Student: The target is a lipoyl-binding domain-containing protein from the Terrabacteria group: MNRERILKLNEMLKASCAGELEVREGDTRIRIRRMPPAPSEPPCSVGSAGDGAGPPAEVDPLVDATIVTAHIVGLFHRGTAPGGAPLVEPGDVVSEGQCLGTIEALRNFTEVSCPVDGTVVGVLVEDGAPVQFGDPLLAVRPK

The starting binder is: SPGYEFYIPEPVGGDLLKIEANVSEELAEKIIIEALKKLAKVRKKYPNEKELATVITVDGKKYAAFIRYLN

Predicted structure:
Amino acid sequence: MNRERILKLNEMLKASCAGELEVREGDTRIRIRRMPPAPSEPPCSVGSAGDGAGPPAEVDPLVDATIVTAHIVGLFHRGTAPGGAPLVEPGDVVSEGQCLGTIEALRNFTEVSCPVDGTVVGVLVEDGAPVQFGDPLLAVRPK
Amino acid sequence: SPGYEFYIPEPVGGDLLKIEANVSEELAEKIIIEALKKLAKVRKKYPNEKELATVITVDGKKYAAFIRYLN
């Protein structure tokens, strides 16, 4: 990346007062940080790790199923961390409030909770895939 | 996948800019520009948020973009 392109990116970040941008897709990671010259600032703490896994086989269309949707933008993980073991599989019995997976945003992992007692019919999004508000994540058949 | 770090001590306005990416520089720049454009539109709806996120599409592939603002 030449100097002219780097200066353009810095100007775009400055115009928005942006400090950090991170872009993710599965194993793809891009991070750009702008560090203003400031004496003695406390650091922020962060953590991350992960590997991807393949998706399971197909499931039937959503018949009599409650759709569990994304409540934030981020990367959907089937486990508690990137590359972690799936918390649920199709056919598993689940309870209201049970953690079905997590959504990773910038520095945070947010649990995806089951809205009803039921049985998981299918997982609609691949582990590590980007999701938006309202994107379908899992289908759960109520008791 | 290829990994690289790119760090410039860039005193334009006194800023240091660090870029880390595990994709080609051409693709990384394209993705960064698209993410910043999309997040600027989201910011118009939520101008006081310190962190925003969106999904962008580049070359037919979806990416989650996360931004944190300085205040």
């Amino acid at each position: 990346m030449n100097r002219e392109r780097i200066l353009k990116l810095n100007e775009m970040l400055k115009a928005s007062c942006a400090g950090e941008l991170e872009v993710r897709e599965g194993d793809t990671r891009i991070r750009i940080r702008r560090m203003p010259p400031a004496p003695s600032e406390p650091p922020c703490s962060v953590g991350s790790a992960g590997d991807g896994a393949g998706p399971p086989a197909e499931v039937d269309p959503l018949v009599d199923a409650t759709i569990v949707t994304a409540h934030i933008v981020g990367l959907f993980h089937r486990g508690t961390a990137p590359g972690g073991a799936p918390l649920v599989e199709p056919g598993d019995v689940v309870s209201e409030g049970q953690c079905l997976g997590t959504i990773e945003a910038l520095r945070n992992f947010t649990e995806v909770s089951c809205p009803v007692d039921g049985t998981v019919v299918g997982v609609l999004v691949e582990d590590g895939a980007p999701v938006q508000f309202g994107d379908p994540l899992l289908a759960v058949r109520p008791k | 996948s290829p990994g690289y770090e790119f760090y410039i001590p860039e005193p334009v306005g006194g800023d240091l800019l660090k870029i880390e990416a595990n994709v080609s520089e051409e693709l990384a720049e394209k993705i960064i520009i698209e993410a910043l454009k999309k997040l600027a539109k989201v910011r118009k709806k939520y101008p006081n948020e310190k962190e925003l996120a969106t999904v962008i599409t580049v070359d037919g592939k979806k990416y989650a973009a996360f931004i944190r603002y300085l205040n």

Tutor: Every structure and binding effect here is computed rather than measured, so however plausible, each remains a prediction.

Student: The first step changes the binder's V to L at position 23, Y to F at position 63 and A to K at position 65. What happens?

Tutor: The modelled interaction gets weaker, so the start remains the running best. Loop residue V23 originally touches the target's I30, while in the fourth strand Y63 meets the target's V23 and E25, and A65 grazes its L21 to V23. The variant has no reliable placement, so the cause is unclear.

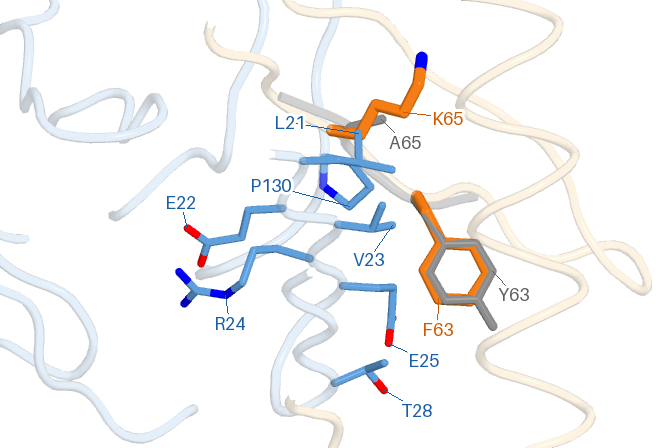
Y to F at position 63 and A to K at position 65, overlaid on the earlier pose near target L21 to E25, with old side chains gray, new ones orange and target residues blue. These views use one predicted model apiece and draw its polar contacts as dashes; a bond that most other predictions lack is treated as absent in the text.

Student: What about K to R at position 18?

Tutor: The modelled interaction holds steady, and K18 stays. Either residue in this second strand makes a backbone hydrogen bond with the target's R33 and keeps a positive charge beside it.

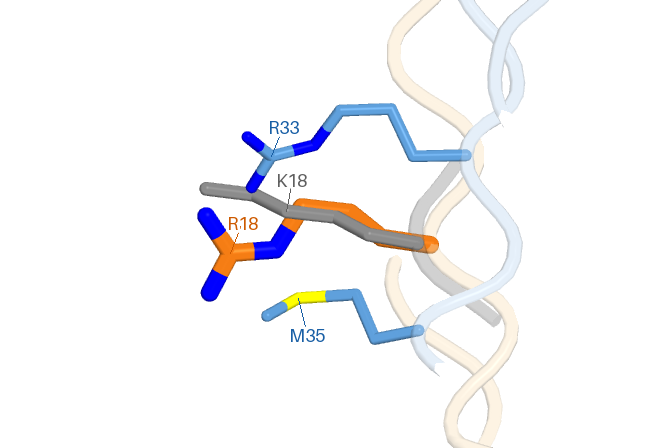
K to R at position 18, with target R33 and M35.

Student: And L to Y at position 16, A to F at position 53 and L to E at position 70?

Tutor: They weaken the modelled interaction and are dropped. Y16 keeps leucine's contacts with the target's M35, and F53, in the third strand, adds its P130. Loop residue E70 gains a salt bridge to the target's R34 but loses P36. Lost nonpolar contact may matter, though no mutation is isolated.

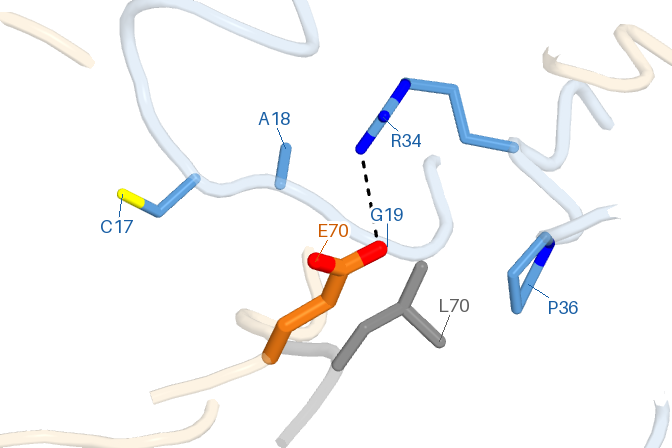
L to E at position 70, with target C17, A18, G19, R34 and P36.

Student: Next come E to L at position 29, L to Y at position 39 and R to Q at position 68.

Tutor: The modelled interaction is about the same, so none is kept. In the helix, L29 trades a salt bridge with the target's R5 for wider contact, and Y39 meets the target's L21 more fully. Strand residue Q68 keeps its backbone bonds but loses the bridge to the target's E20. Gains and losses may cancel.

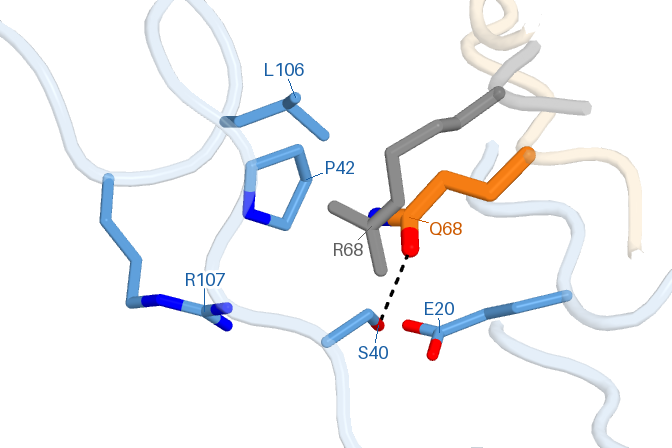
R to Q at position 68, with target E20, L106 and R107.

Student: Does I to Y at position 19 matter?

Tutor: It leaves the modelled interaction essentially unchanged, and I19 stays. The larger strand residue still touches the target's I32 and also reaches M1, but salt bridges elsewhere come and go, with no net benefit.

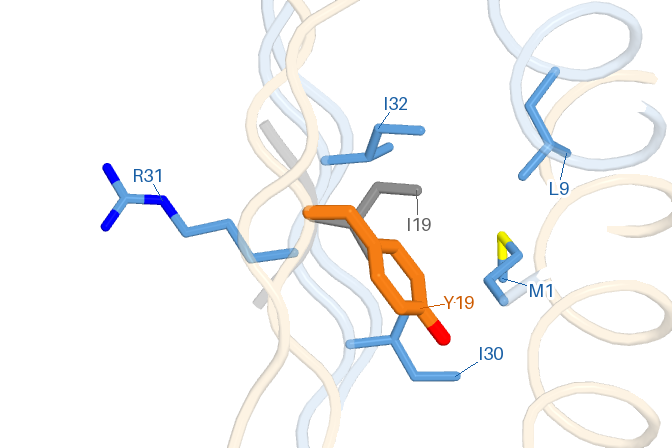
I to Y at position 19, with target M1 and I32.

Student: What does E to K at position 51 do?

Tutor: The modelled interaction gets stronger, making this the running best. In the third strand, E51 has a salt bridge with the target's R107, whereas K51 has no lasting partner. However, the binder's K62 gains a bridge to the target's D135, and the binder's R68 no longer sits near R107's like charge, so the benefit may be indirect.

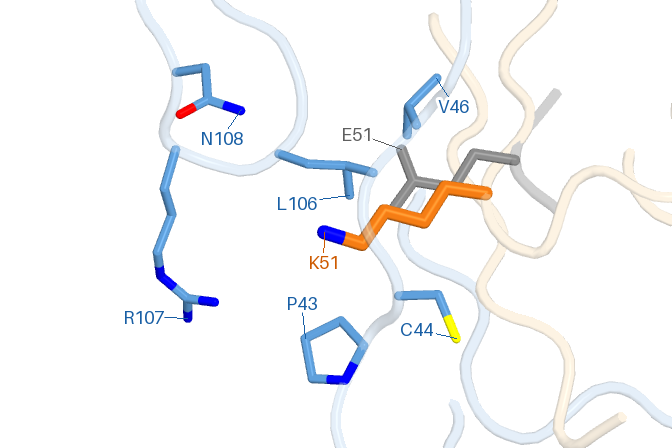
E to K at position 51, with target L106, R107 and N108.

Student: Then V to I at position 42, L to N at position 52 and F to L at position 66?

Tutor: Together they give a weaker modelled interaction and are discarded. Helix position 42 stays clear of the target. In the strands, N52 gains a hydrogen bond to the target's V121 backbone, and L66 adds contact with its L62, V121 and A139. The binder's Y69 loses the target's S16 and A18, which may offset those gains.

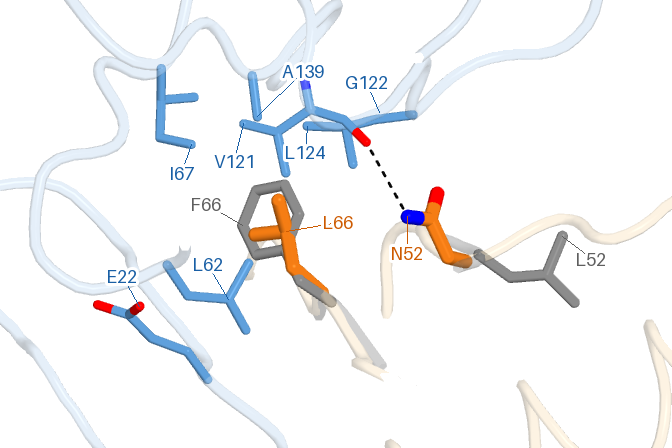
F to L at position 66 and L to N at position 52, overlaid on the new pose with target L62, V121 and A139.

Student: How about N to R at position 22, I to F at position 32 and A to I at position 64?

Tutor: This step strengthens the modelled interaction and becomes the running best. Loop residue R22 gives up asparagine's hydrogen bonds to the target's D27 and R29. Helix residue F32 keeps the target's L9, L21, I30 and I32, adding R31. Strand residue I64 reaches the target's I67, L124 and P136, a nonpolar patch suited to its branched side chain.

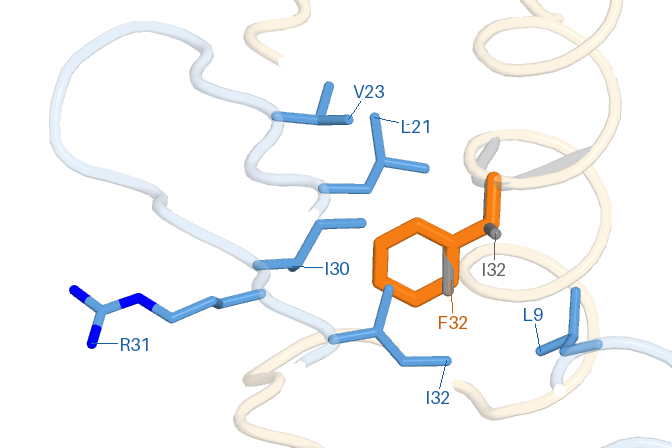
I to F at position 32, overlaid on the new pose with target L9, L21, I30, R31 and I32.

Student: What if we reverse one, I to A at position 64?

Tutor: The modelled interaction gets weaker, so I64 stays. Alanine keeps the backbone bond to the target's R24 but cannot reach that patch, suggesting that covering it contributes to the previous gain.

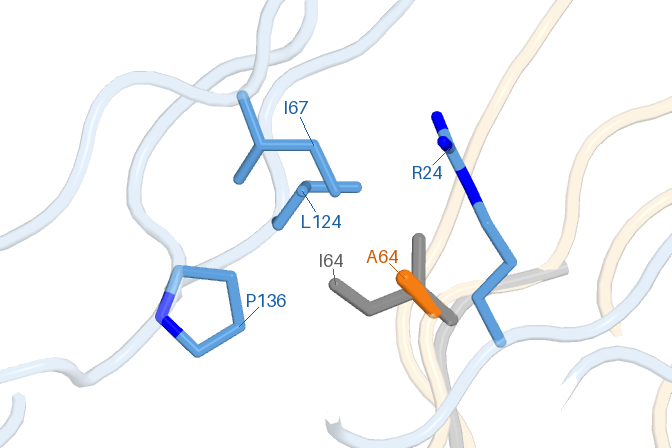
I to A at position 64, with target R24, I67, L124 and P136.

Student: Now Y to W at position 4, L to Y at position 52 and F to V at position 66?

Tutor: The modelled interaction becomes far weaker, and all are rejected. Each of these strand positions loses side-chain contact: 4 with the target's M1, 52 with its P90, and 66 with its R24, A65 and I67. Valine may be too short, but the blame cannot be divided.

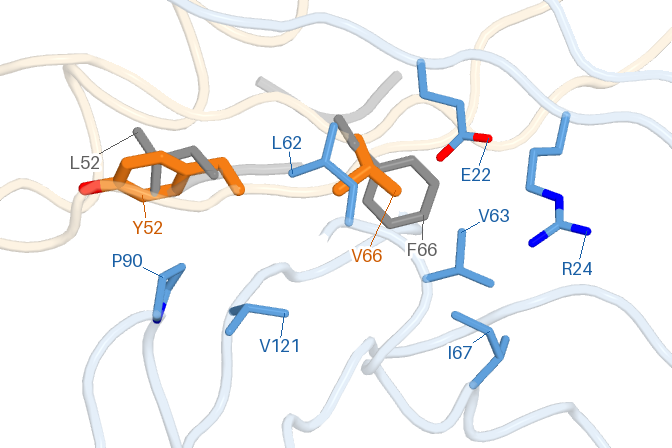
F to V at position 66 and L to Y at position 52, with target R24, I67 and P90.

Student: And Y to F at position 7, E to D at position 20 and F to W at position 66?

Tutor: Here the modelled interaction weakens sharply, so the running best stands. In the strands, F7 loses a faint touch on the target's M35, and D20 bridges its R29 as well as R31. W66 exchanges the target's R24, A65 and I67 for E20, and the binder's A53 loses the target's V121. The bulky ring may disturb the fit.

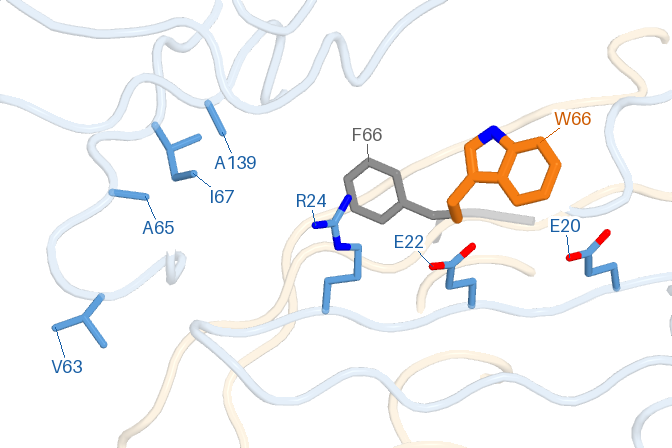
F to W at position 66, with target E20, R24, A65 and I67.

Student: What about just L to I at position 52?

Tutor: That makes the modelled interaction much weaker, and L52 stays. Leucine rests against the target's P90, whereas isoleucine only brushes V121, and the binder's K51 loses the bridge it has by now with the target's D60. Both side chains are nonpolar and equal in size, so shape probably matters.

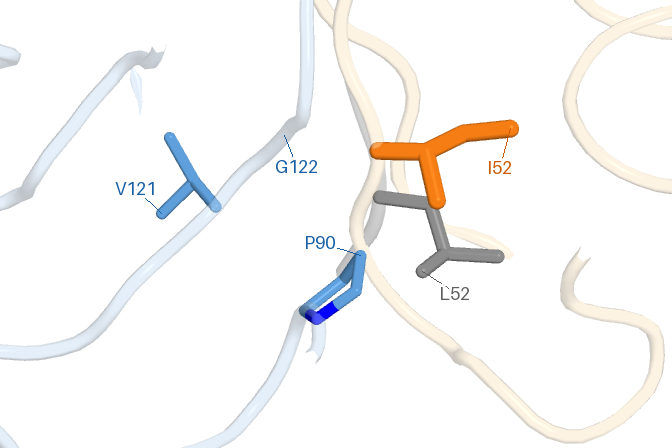
L to I at position 52, with target P90, V121 and G122.

Student: And F to I at position 32?

Tutor: Little changes in the modelled interaction, and F32 is retained. Isoleucine loses the target's R31 but covers the same L9, L21, I30 and I32. This site seems to accept either hydrophobic residue.

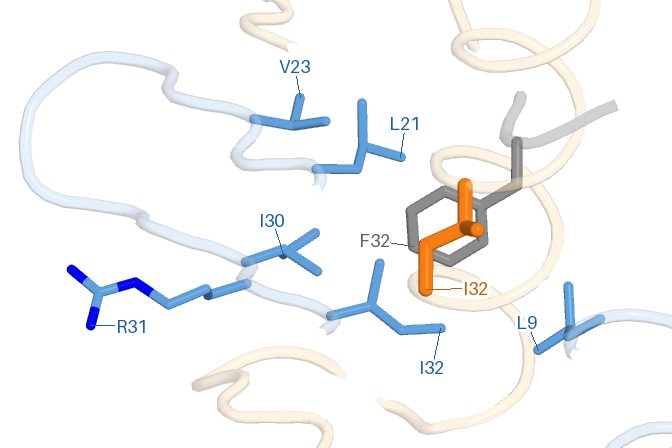
F to I at position 32, with target L9, L21, I30, R31 and I32.

Student: Next are I to V at position 33, A to N at position 53 and R to A at position 68.

Tutor: A far weaker modelled interaction rules them out. Helix residue V33 loses the target's K8, N53 loses alanine's backbone bond and contact with the target's V121, and A68 cannot bridge to the target's E20. The binder also shifts, and its Y46 leaves the target's E89 and P90, so the loss may be collective.

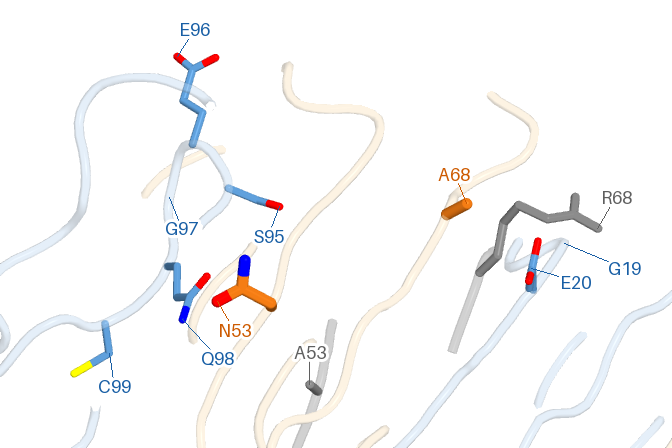
R to A at position 68 and A to N at position 53, with target G19, E20 and S95 to C99.

Student: What of L to M at position 36, K to R at position 51 and F to L at position 66?

Tutor: The modelled interaction gets stronger, giving a new running best. Helix residue M36 keeps the target's M12, L13 and L21. R51 trades the bridge with the target's D60 for a hydrogen bond to its L62 backbone and contact with R141, despite their like charges. L66 keeps the target's R24 and swaps A65 and I67 for V63. Since L66 also appears in a weaker variant, its effect may depend on context.

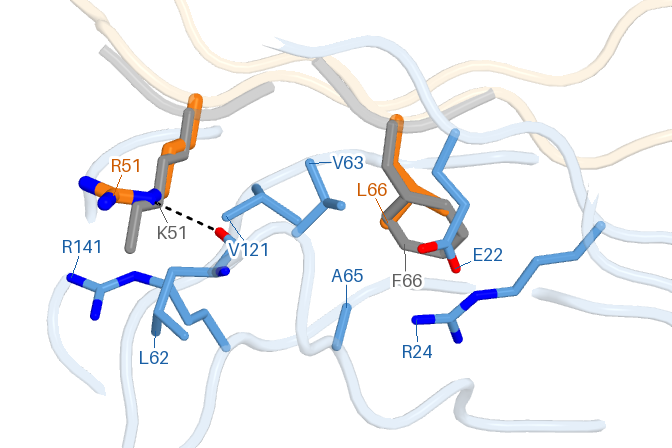
F to L at position 66 and K to R at position 51, with target R24, L62, V63 and R141.

Student: And E to D at position 10, E to Q at position 20 and V to L at position 55?

Tutor: These leave the modelled interaction weaker and are not kept. Loop residue D10 retains the target's N10 and K14, and strand residue L55 retains its L124. Neutral Q20 replaces the salt bridge to the target's R31 with a hydrogen bond, a plausible but unisolated cause.

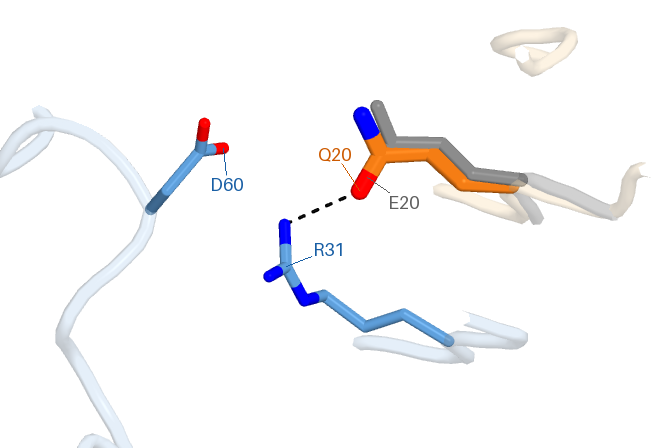
E to Q at position 20, with target R31 and D60.

Student: Which design is best overall?

Tutor: The one carrying R22, F32, M36, R51, I64 and L66, whose modelled interaction is far stronger than the start's: SPGYEFYIPEPVGGDLLKIEARVSEELAEKIFIEAMKKLAKVRKKYPNEKRLATVITVDGKKYIALIRYLN

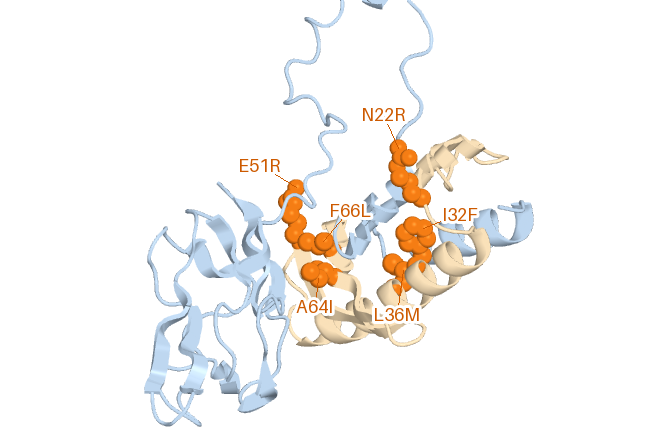
The final complex, with the target pale blue, the binder pale orange and side chains differing from the start as orange spheres.

Student: So what does this target want from a binder?

Tutor: The predictions favor backbone pairing of binder positions 16 to 20 with the target's R31 to M35, and of 64 to 70 with its C17 to R24. They favor hydrophobic helix residues at 32 and 36 against the target's L9, M12 and L21. The clearest preferences are leucine at 52, isoleucine over alanine at 64, and a positive residue over glutamate at 51.

More tentatively, they favor an acid at binder position 20 facing the target's R31, alanine at 53, and leucine or phenylalanine at 66. They argue against replacing L52 or shrinking I64 and, from combined mutations only, against valine or tryptophan at 66.